# Designing a minibinder against a putative thioesterase

The target is a putative thioesterase domain-containing protein from Pseudomonadota. Its site spans a helix and the neighbouring strands.

Target sequence: MTPLDLEAYLHAHIPLSAAMQVQVEEMTEEHVRLSAPLAPNINHRETVFGGSASALSILTAWSLLHVRLSSAGVSAHLVIQSNRMEYLKPVACAFSARSTLADIGQWPGFLRMFHRRGKARIVVAAELLDDGVLAGRFEGEFVALANVES

Starting binder, 85 residues: DNEEIFREDLYALIDDLYKDAELDEEEAKKEIVSIANEYVDDGEDAEELLAGKMSEILSELKDMKESKDKSRINYVVNMVVEAVK

Folding the sequences together gives this model.
Amino acid sequence: MTPLDLEAYLHAHIPLSAAMQVQVEEMTEEHVRLSAPLAPNINHRETVFGGSASALSILTAWSLLHVRLSSAGVSAHLVIQSNRMEYLKPVACAFSARSTLADIGQWPGFLRMFHRRGKARIVVAAELLDDGVLAGRFEGEFVALANVES
Amino acid sequence: DNEEIFREDLYALIDDLYKDAELDEEEAKKEIVSIANEYVDDGEDAEELLAGKMSEILSELKDMKESKDKSRINYVVNMVVEAVK
């Protein structure tokens, strides 16, 4: 899977990501960084709409799990169960969000539970970035579910 | 090591069962036994080792869900671990 494959997948299956003009900037098993321009994500104060910032953070966290599960040959339905977003400073330009597992040591147990129960939970962290400068912090708990119809 | 992995997997299971809307006690028993059987020595049967404590373990899990007290997850994990040692 290439960055362009992931970008096309996001736009096709999550139409909001196309409306936000999300692009894949970095894609590895350790990190995914997604970016978006200001214009479709602008608020009434001409900065990045907080909802777009949190949506991009969710998308980059989701994408990291998608990349890792694909690399492991695991087919799963991913949903977010809970998250929190801290907005540290406003952003008035194109912005990005970069994800990582909150604790990489939890990945083996996550896979064991998924294979055992068809369901597993894992926490993904992300940083909202303004030209590489930290502008927000995200943490989300995701649930991987076995595909019942696949 | 093996005990650490055992505790980790038990914690994940109990946390899932705590978060689930309903508790299916027979399914919970099967899942606890399944994890424990991966831990115990060859020739040991986790269901037999847990038999004397399983009712108490399930009761504690049920009480934990009803009271919404997730701080007790590790207590339930320890009950399982100690029963199979």
């Amino acid at each position: 899977m290439t960055p362009l494959d992931l970008e096309a997948y996001l736009h096709a299956h999550i139409p909001l990501s196309a409306a936000m003009q999300v692009q894949v900037e970095e894609m590895t098993e350790e990190h995914v960084r997604l970016s978006a321009p200001l214009a479709p994500n602008i608020n009434h104060r001409e900065t990045v709409f907080g909802g777009s910032a949190s949506a991009l953070s969710i998308l980059t966290a989701w994408s990291l799990l998608h990349v890792r599960l694909s690399s492991a040959g695991v087919s799963a339905h991913l949903v977010i169960q809970s998250n929190r977003m801290e907005y540290l400073k406003p952003v008035a330009c194109a912005f990005s969000a970069r994800s990582t597992l909150a604790d990489i040591g939890q990945w083996p147990g996550f896979l064991r539970m998924f294979h055992r129960r068809g369901k597993a939970r894992i926490v993904v962290a992300a940083e909202l970035l303004d030209d590489g400068v930290l502008a927000g912090r995200f943490e989300g708990e995701f649930v991987a579910l076995a595909n019942v119809e696949s | 090591d093996n005990e650490e992995i055992f505790r980790e997997d038990l914690y994940a299971l109990i946390d899932d069962l705590y978060k689930d809307a309903e508790l299916d006690e027979e399914e919970a028993k099967k899942e606890i036994v399944s994890i424990a059987n991966e831990y115990v020595d060859d020739g040991e049967d986790a269901e037999e080792l847990l038999a004397g404590k399983m009712s108490e373990i399930l009761s504690e899990l049920k009480d934990m869900k009803e009271s919404k007290d997730k701080s007790r997850i590790n207590y339930v994990v320890n009950m399982v671990v100690e029963a199979v040692k």

The target's helix presents Arg112, Met113, Arg116 and Arg117, while its strands supply Gln81, Ser82, Lys119, Ala120, Arg121 and Glu141. The starting binder meets the site with its first two helices and the loop between them. All structures and outcomes here are computed, and none is confirmed by experiment. Each variant makes edits to the best design so far.

## 1. Leu17Tyr

Q: Would the Leu17Tyr variant be predicted to bind better or worse than the starting design?

A: Better, and the edit is carried forward. Leu17, in the binder's first helix, only grazes the target's Arg117, and tyrosine makes no lasting contact. Next door, binder Asp16 gains a salt bridge to target Lys119, so the benefit may be indirect.

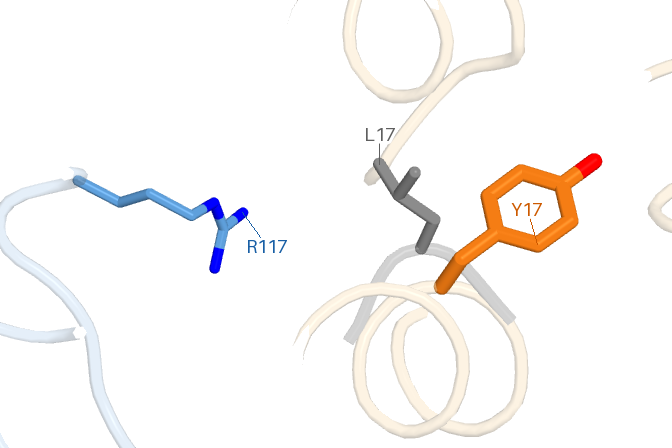
Leu17Tyr near target Arg117, with the old side chain gray, the new one orange and the target's residues blue. Dashes in these pictures mark polar contacts in a single prediction; the discussion ignores those that don't recur across predictions.

## 2. Ile5Gln + Asp9Ala + Lys19Gln + Ile35Glu

Q: Is predicted binding gained or reduced with these edits?

A: Greatly reduced, and they are dropped. The variant has no reliable placement on the target. Previously, binder Asp9 paired with target Arg112 and Arg116, binder Lys19 paired with target Glu141, and the isoleucines lay against those arginines. Losing charge pairing and nonpolar contact together may explain the result.

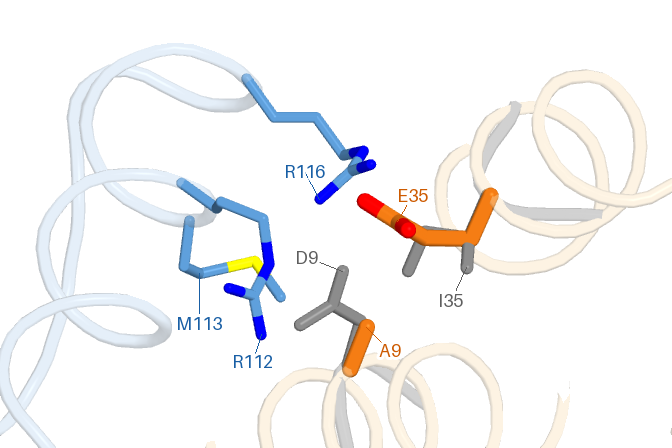
Asp9Ala + Ile35Glu laid onto the earlier design's pose, with target Arg112, Met113 and Arg116.

## 3. Asp15Tyr

Q: Should Asp15Tyr be expected to gain binding?

A: No, predicted binding is about the same, and the edit is not kept. Asp15, in the binder's first helix, sits near the target's similarly negative Glu141. Tyrosine hydrogen-bonds to that glutamate and rests against target Arg121. The contacts look more favorable and do not explain the neutral result.

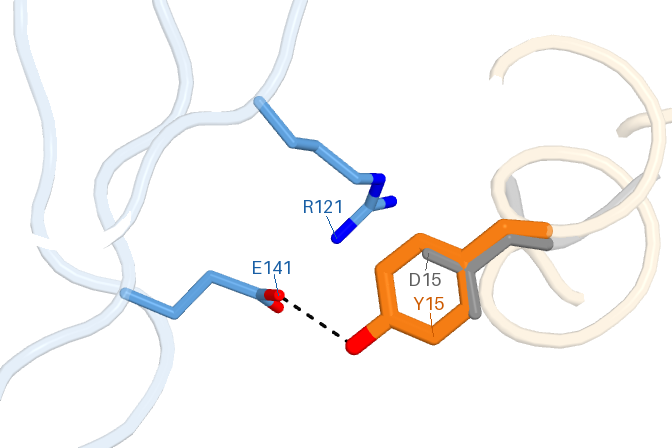
Asp15Tyr with target Arg121 and Glu141.

## 4. Asp9Arg + Leu23Asp + Glu31Asp + Glu38Ile

Q: Is this variant predicted to be worse at binding than the best design so far?

A: Yes, far worse, with no dependable bound arrangement, so it is discarded. Binder Asp9 had paired with target Arg112 and Arg116, and binder Glu38 with the latter. Removing those acids and adding an arginine probably suits this positive patch poorly, though the other edits, both near target Arg117, may contribute.

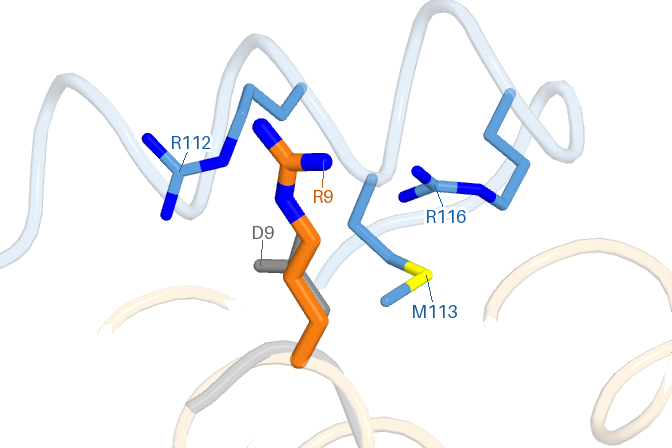
Asp9Arg laid onto the earlier design's pose, with target Arg112, Met113 and Arg116.

## 5. Ile5Leu + Leu13Met + Asp15Glu + Asp20Glu

Q: Would this variant be expected to bind better or worse than the best design so far?

A: Far worse, and it is set aside, its position on the target uncertain. Binder Ile5 and Leu13 had rested on target Arg112 and Arg117 respectively, and the binder's loop residue Asp20 had paired with target Lys119. Every edit preserves charge, which suggests that side-chain shape and reach matter too.

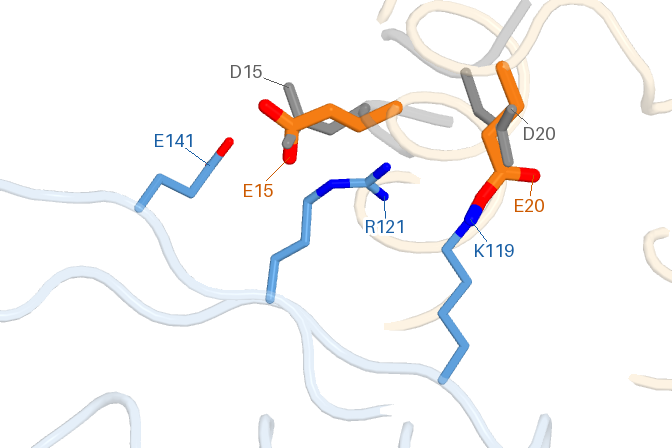
Asp20Glu + Asp15Glu with target Lys119, Arg121 and Glu141.

## 6. Asp16Glu

Q: Is modelled binding gained or reduced with Asp16Glu?

A: Sharply reduced, so aspartate stays. From the binder's first helix, Asp16 forms salt bridges with target Arg117, Lys119 and Arg121. Glutamate retains only the last. Its extra methylene group seems to move the charge away from the spot where these basic residues can share it.

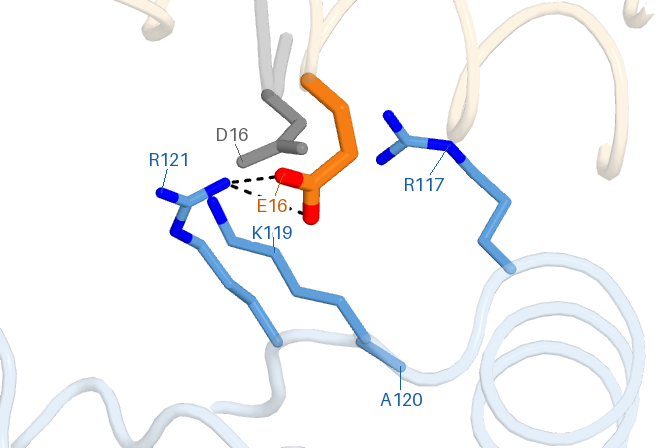
Asp16Glu with target Arg117, Lys119, Ala120 and Arg121.

## 7. Asp15Tyr + Asp16Glu + Lys19Arg + Glu38Asp

Q: Should this be considered a predicted gain-of-binding variant?

A: Yes, and all four edits are carried forward. Binder Tyr15 lies against target Arg121 and hydrogen-bonds to target Glu141. Binder Glu16 again pairs only with target Arg121, but now also hydrogen-bonds to its backbone. Binder Arg19 keeps the lysine's salt bridge to target Glu141 and reaches target Gln81, while binder Asp38 preserves the bridge to target Arg116.

Alone, Asp15Tyr is neutral and Asp16Glu very harmful, so single edits can be poor guides to a combination. No one edit can take the credit.

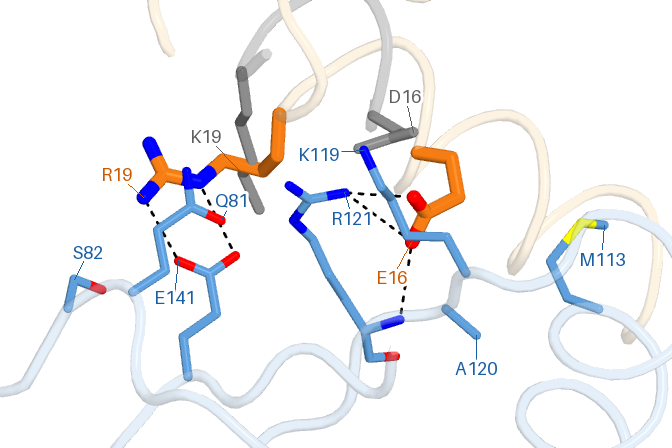
Asp16Glu + Lys19Arg with target residues including Gln81, Ala120, Arg121 and Glu141.

## 8. Arg72Leu

Q: Is Arg72Leu computed to be worse at binding than the best design so far?

A: Yes, worse, so arginine stays. Neither side chain at this position in the binder's fifth helix keeps contact with the target. Some contacts shift elsewhere, with binder Tyr11 leaving target Gln106, for example, but they offer no direct explanation.

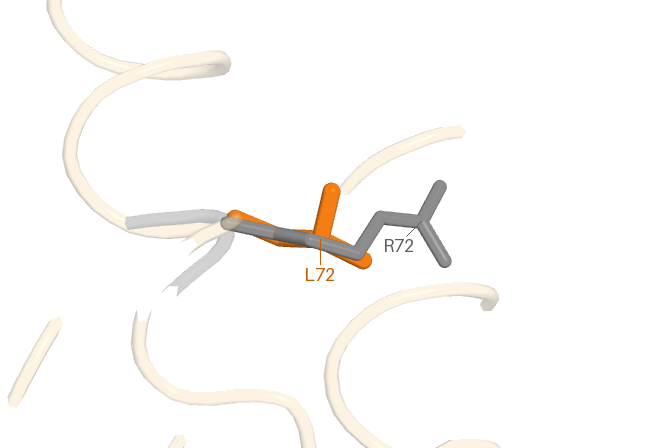
Arg72Leu, with the old binder laid onto the new pose and no target residue close enough to draw.

## 9. Glu16Ser

Q: Would Glu16Ser be predicted to bind better or worse than the best design so far?

A: Far worse, and it is dropped. Binder Glu16 holds target Arg121 through a salt bridge and a hydrogen bond to its backbone. Serine merely brushes the target's Met113, Lys119 and Arg121. A short, neutral side chain apparently cannot stand in for an acid here.

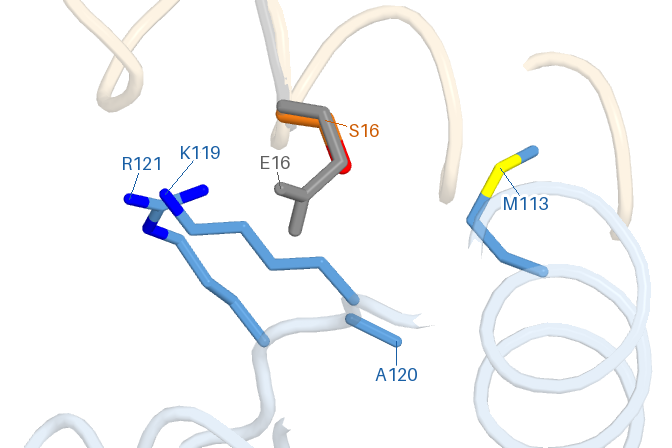
Glu16Ser with target Met113, Lys119, Ala120 and Arg121.

## 10. Glu4Ala + Ala12Asn + Glu16Asp + Glu31Asp

Q: Is predicted binding gained or reduced with these edits?

A: Gained, and all four are kept. The restored binder Asp16 gives up the backbone hydrogen bond but pairs with target Arg117 as well as Arg121. In the binder's second helix, position 31 switches its salt bridge from target Arg116 to Arg117. Binder Arg19 adds a hydrogen bond to target Ser82, and binder Asp20 a salt bridge to target Arg121.

Binder position 4 has no lasting contact either way, and Asn12 touches target Met113 more lightly than alanine did. Better-placed acids are a plausible cause, but no edit is isolated.

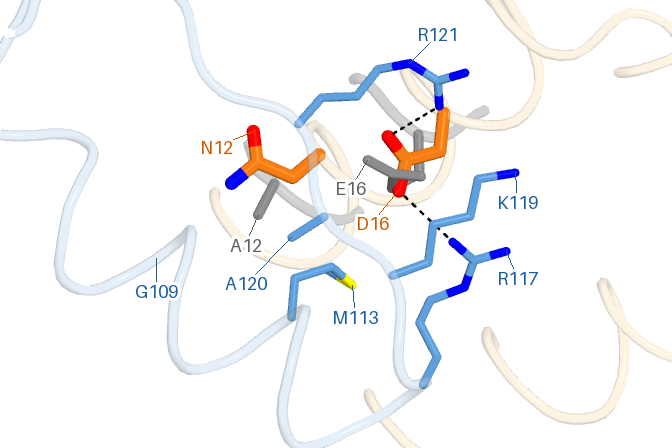
Glu16Asp + Ala12Asn with target residues including Gly109, Met113, Arg117 and Arg121.

## 11. Ile5Val + Asn12Gly + Leu13Met + Tyr15Trp

Q: Should this variant be expected to gain binding?

A: No, predicted binding falls steeply, and the edits are discarded. The smaller binder Val5 nearly loses touch with target Arg112, and binder position 13 shifts from target Arg117 to Met113. Binder Trp15 keeps the hydrogen bond to target Glu141 but leaves target Arg121. Poorer packing against the arginines may be responsible, and glycine may also loosen the helix.

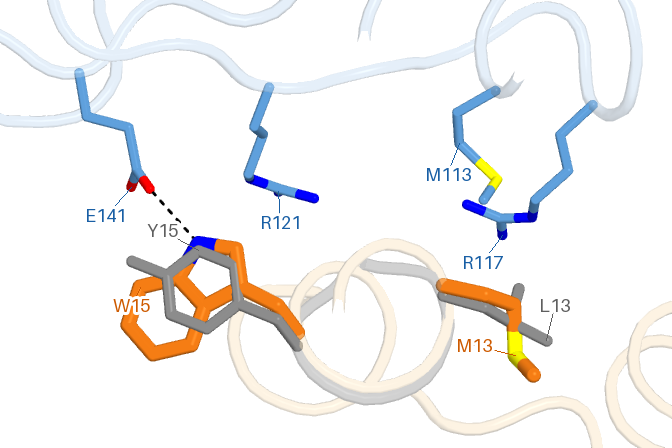
Tyr15Trp + Leu13Met with target Met113, Arg117, Arg121 and Glu141.

## 12. Asp9Asn + Leu13Met + Arg19Gln + Asp31Pro

Q: Is this variant predicted to be worse at binding than the best design so far?

A: Yes, far worse. It cannot be placed reliably and is dropped. The edits remove the charges that paired binder Asp9, Arg19 and Asp31 with target Arg112, Glu141 and Arg117 respectively. Proline may also distort the binder's second helix, so several causes are possible.

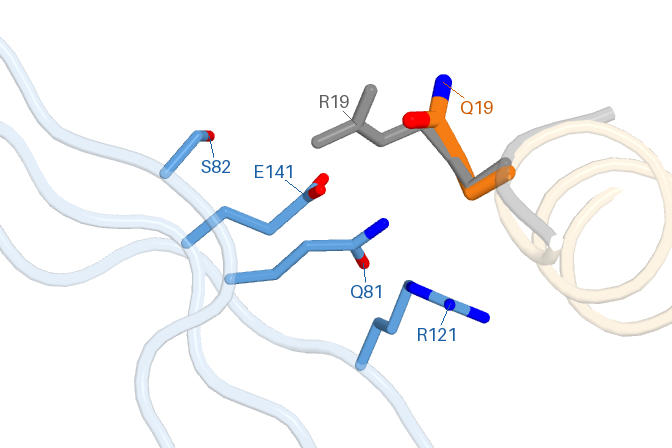
Arg19Gln laid onto the earlier design's pose, with target Gln81, Ser82, Arg121 and Glu141.

## 13. Ile5Glu + Leu13Gln + Ile35Lys + Asp38His

Q: Would this variant be expected to bind better or worse than the best design so far?

A: Far worse, with an uncertain bound position, so it is not kept. Binder Ile5, Leu13 and Ile35 had offered nonpolar surfaces to target Arg112, Arg117 and Arg116 respectively, and all become polar. Target Arg116 also loses binder Asp38 as a partner and would face a lysine, probably adding repulsion.

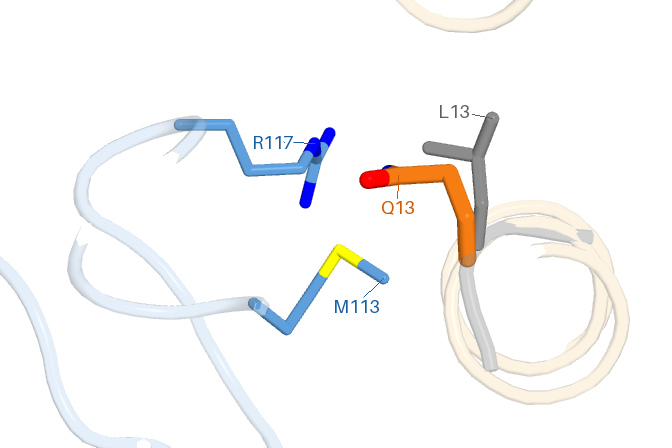
Leu13Gln laid onto the earlier design's pose, with target Met113 and Arg117.

## 14. Ala21Gly

Q: Is computed binding gained or reduced with Ala21Gly?

A: Neither; it is about the same, and alanine stays. This binder loop position makes no sustained target contact with either residue, which may be why it tolerates the edit. Binder Asn12 settles against target Met113 without evident benefit.

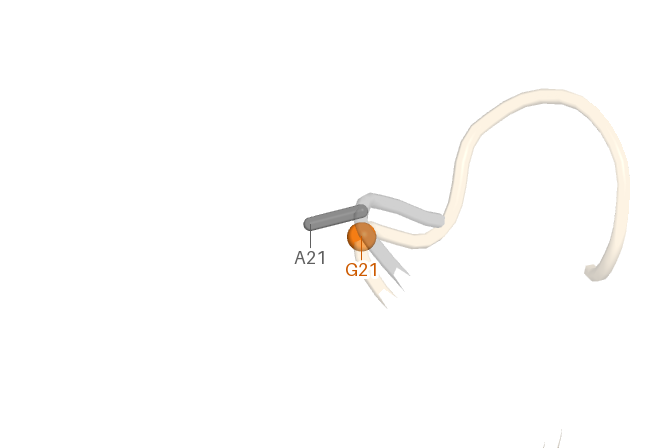
Ala21Gly, with no target residue close enough to draw.

## 15. Asp9Glu + Leu13Ile + Tyr15Asn + Asp16Ala

Q: Should this be considered a predicted gain-of-binding variant?

A: No, the predicted loss is large, and the variant is set aside with no convincing placement. Alanine cannot make binder Asp16's salt bridges to target Arg117 and Arg121, and asparagine lacks the ring that lay across target Arg121 and Glu141. These are likely costs, though the subtler edits may matter too.

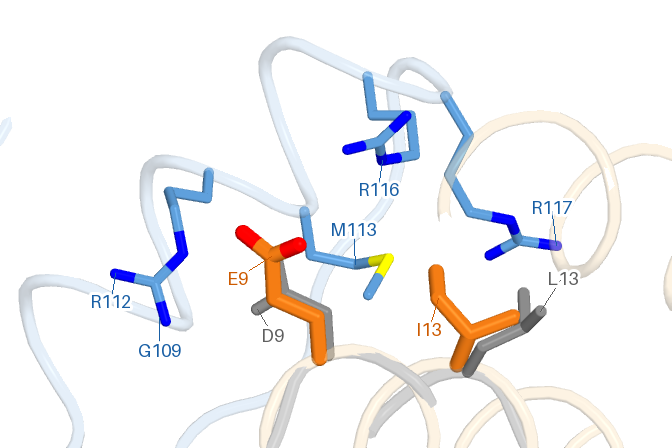
Asp9Glu + Leu13Ile laid onto the earlier design's pose, with target Gly109, Arg112, Met113, Arg116 and Arg117.

## 16. Arg19Glu

Q: Is Arg19Glu predicted to be worse at binding than the best design so far?

A: Yes, worse, so arginine stays. Binder Arg19 pairs with target Glu141 and hydrogen-bonds to target Gln81 and Ser82. Glutamate keeps a hydrogen bond to Gln81 but loses the other links and brings negative charge near Glu141. That seems to outweigh any relief from removing a positive charge beside target Arg121.

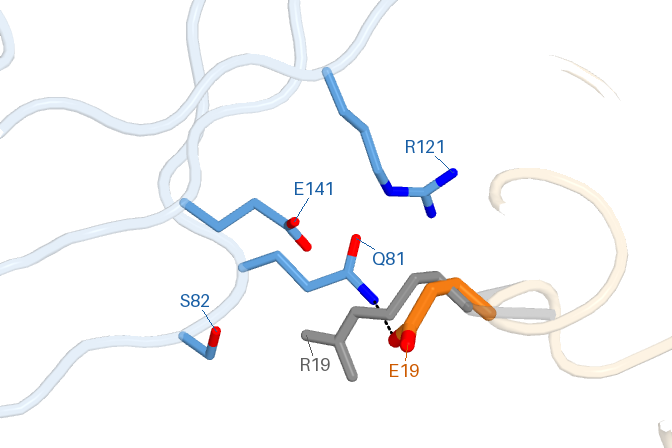
Arg19Glu with target Gln81, Ser82, Arg121 and Glu141.

## The final design

Variant 10 is the overall best, with predicted binding far better than the start. It carries Glu4Ala + Ala12Asn + Asp15Tyr + Leu17Tyr + Lys19Arg + Glu31Asp + Glu38Asp, and its interface is modelled with confidence.

Final sequence: DNEAIFREDLYNLIYDYYRDAELDEEEAKKDIVSIANDYVDDGEDAEELLAGKMSEILSELKDMKESKDKSRINYVVNMVVEAVK

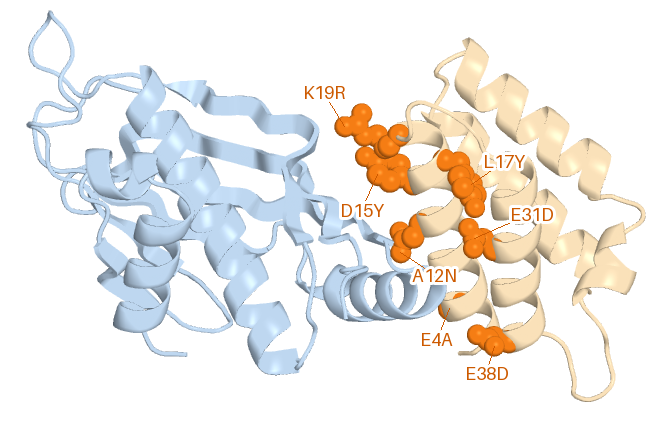
The final complex, with the target pale blue, the binder pale orange and side chains that differ from the start as orange spheres.

## What this target wants

The predictions favor acids facing the target's basic patch. Binder Glu8 and Asp9 meet target Arg112, binder Asp38 meets target Arg116, and binder Asp16, Asp20 and Asp31 surround target Arg117, Lys119 and Arg121. The evidence is clearest at binder position 16, where aspartate is the safer choice and glutamate fares well only alongside other edits.

They also favor nonpolar Ile5, Leu13 and Ile35 on the binder, lying against the target's arginines, although these are tested only in combinations. Near target Glu141, they favor a positive side chain at binder position 19, accompanied in the best design by Tyr15. Binder Tyr17 appears to help indirectly.

The predictions argue against neutralizing the interface acids, making the nonpolar contacts polar, or placing an acid at binder position 19. They also warn against treating similar side chains as interchangeable, since one extra methylene group can cost much of the predicted binding.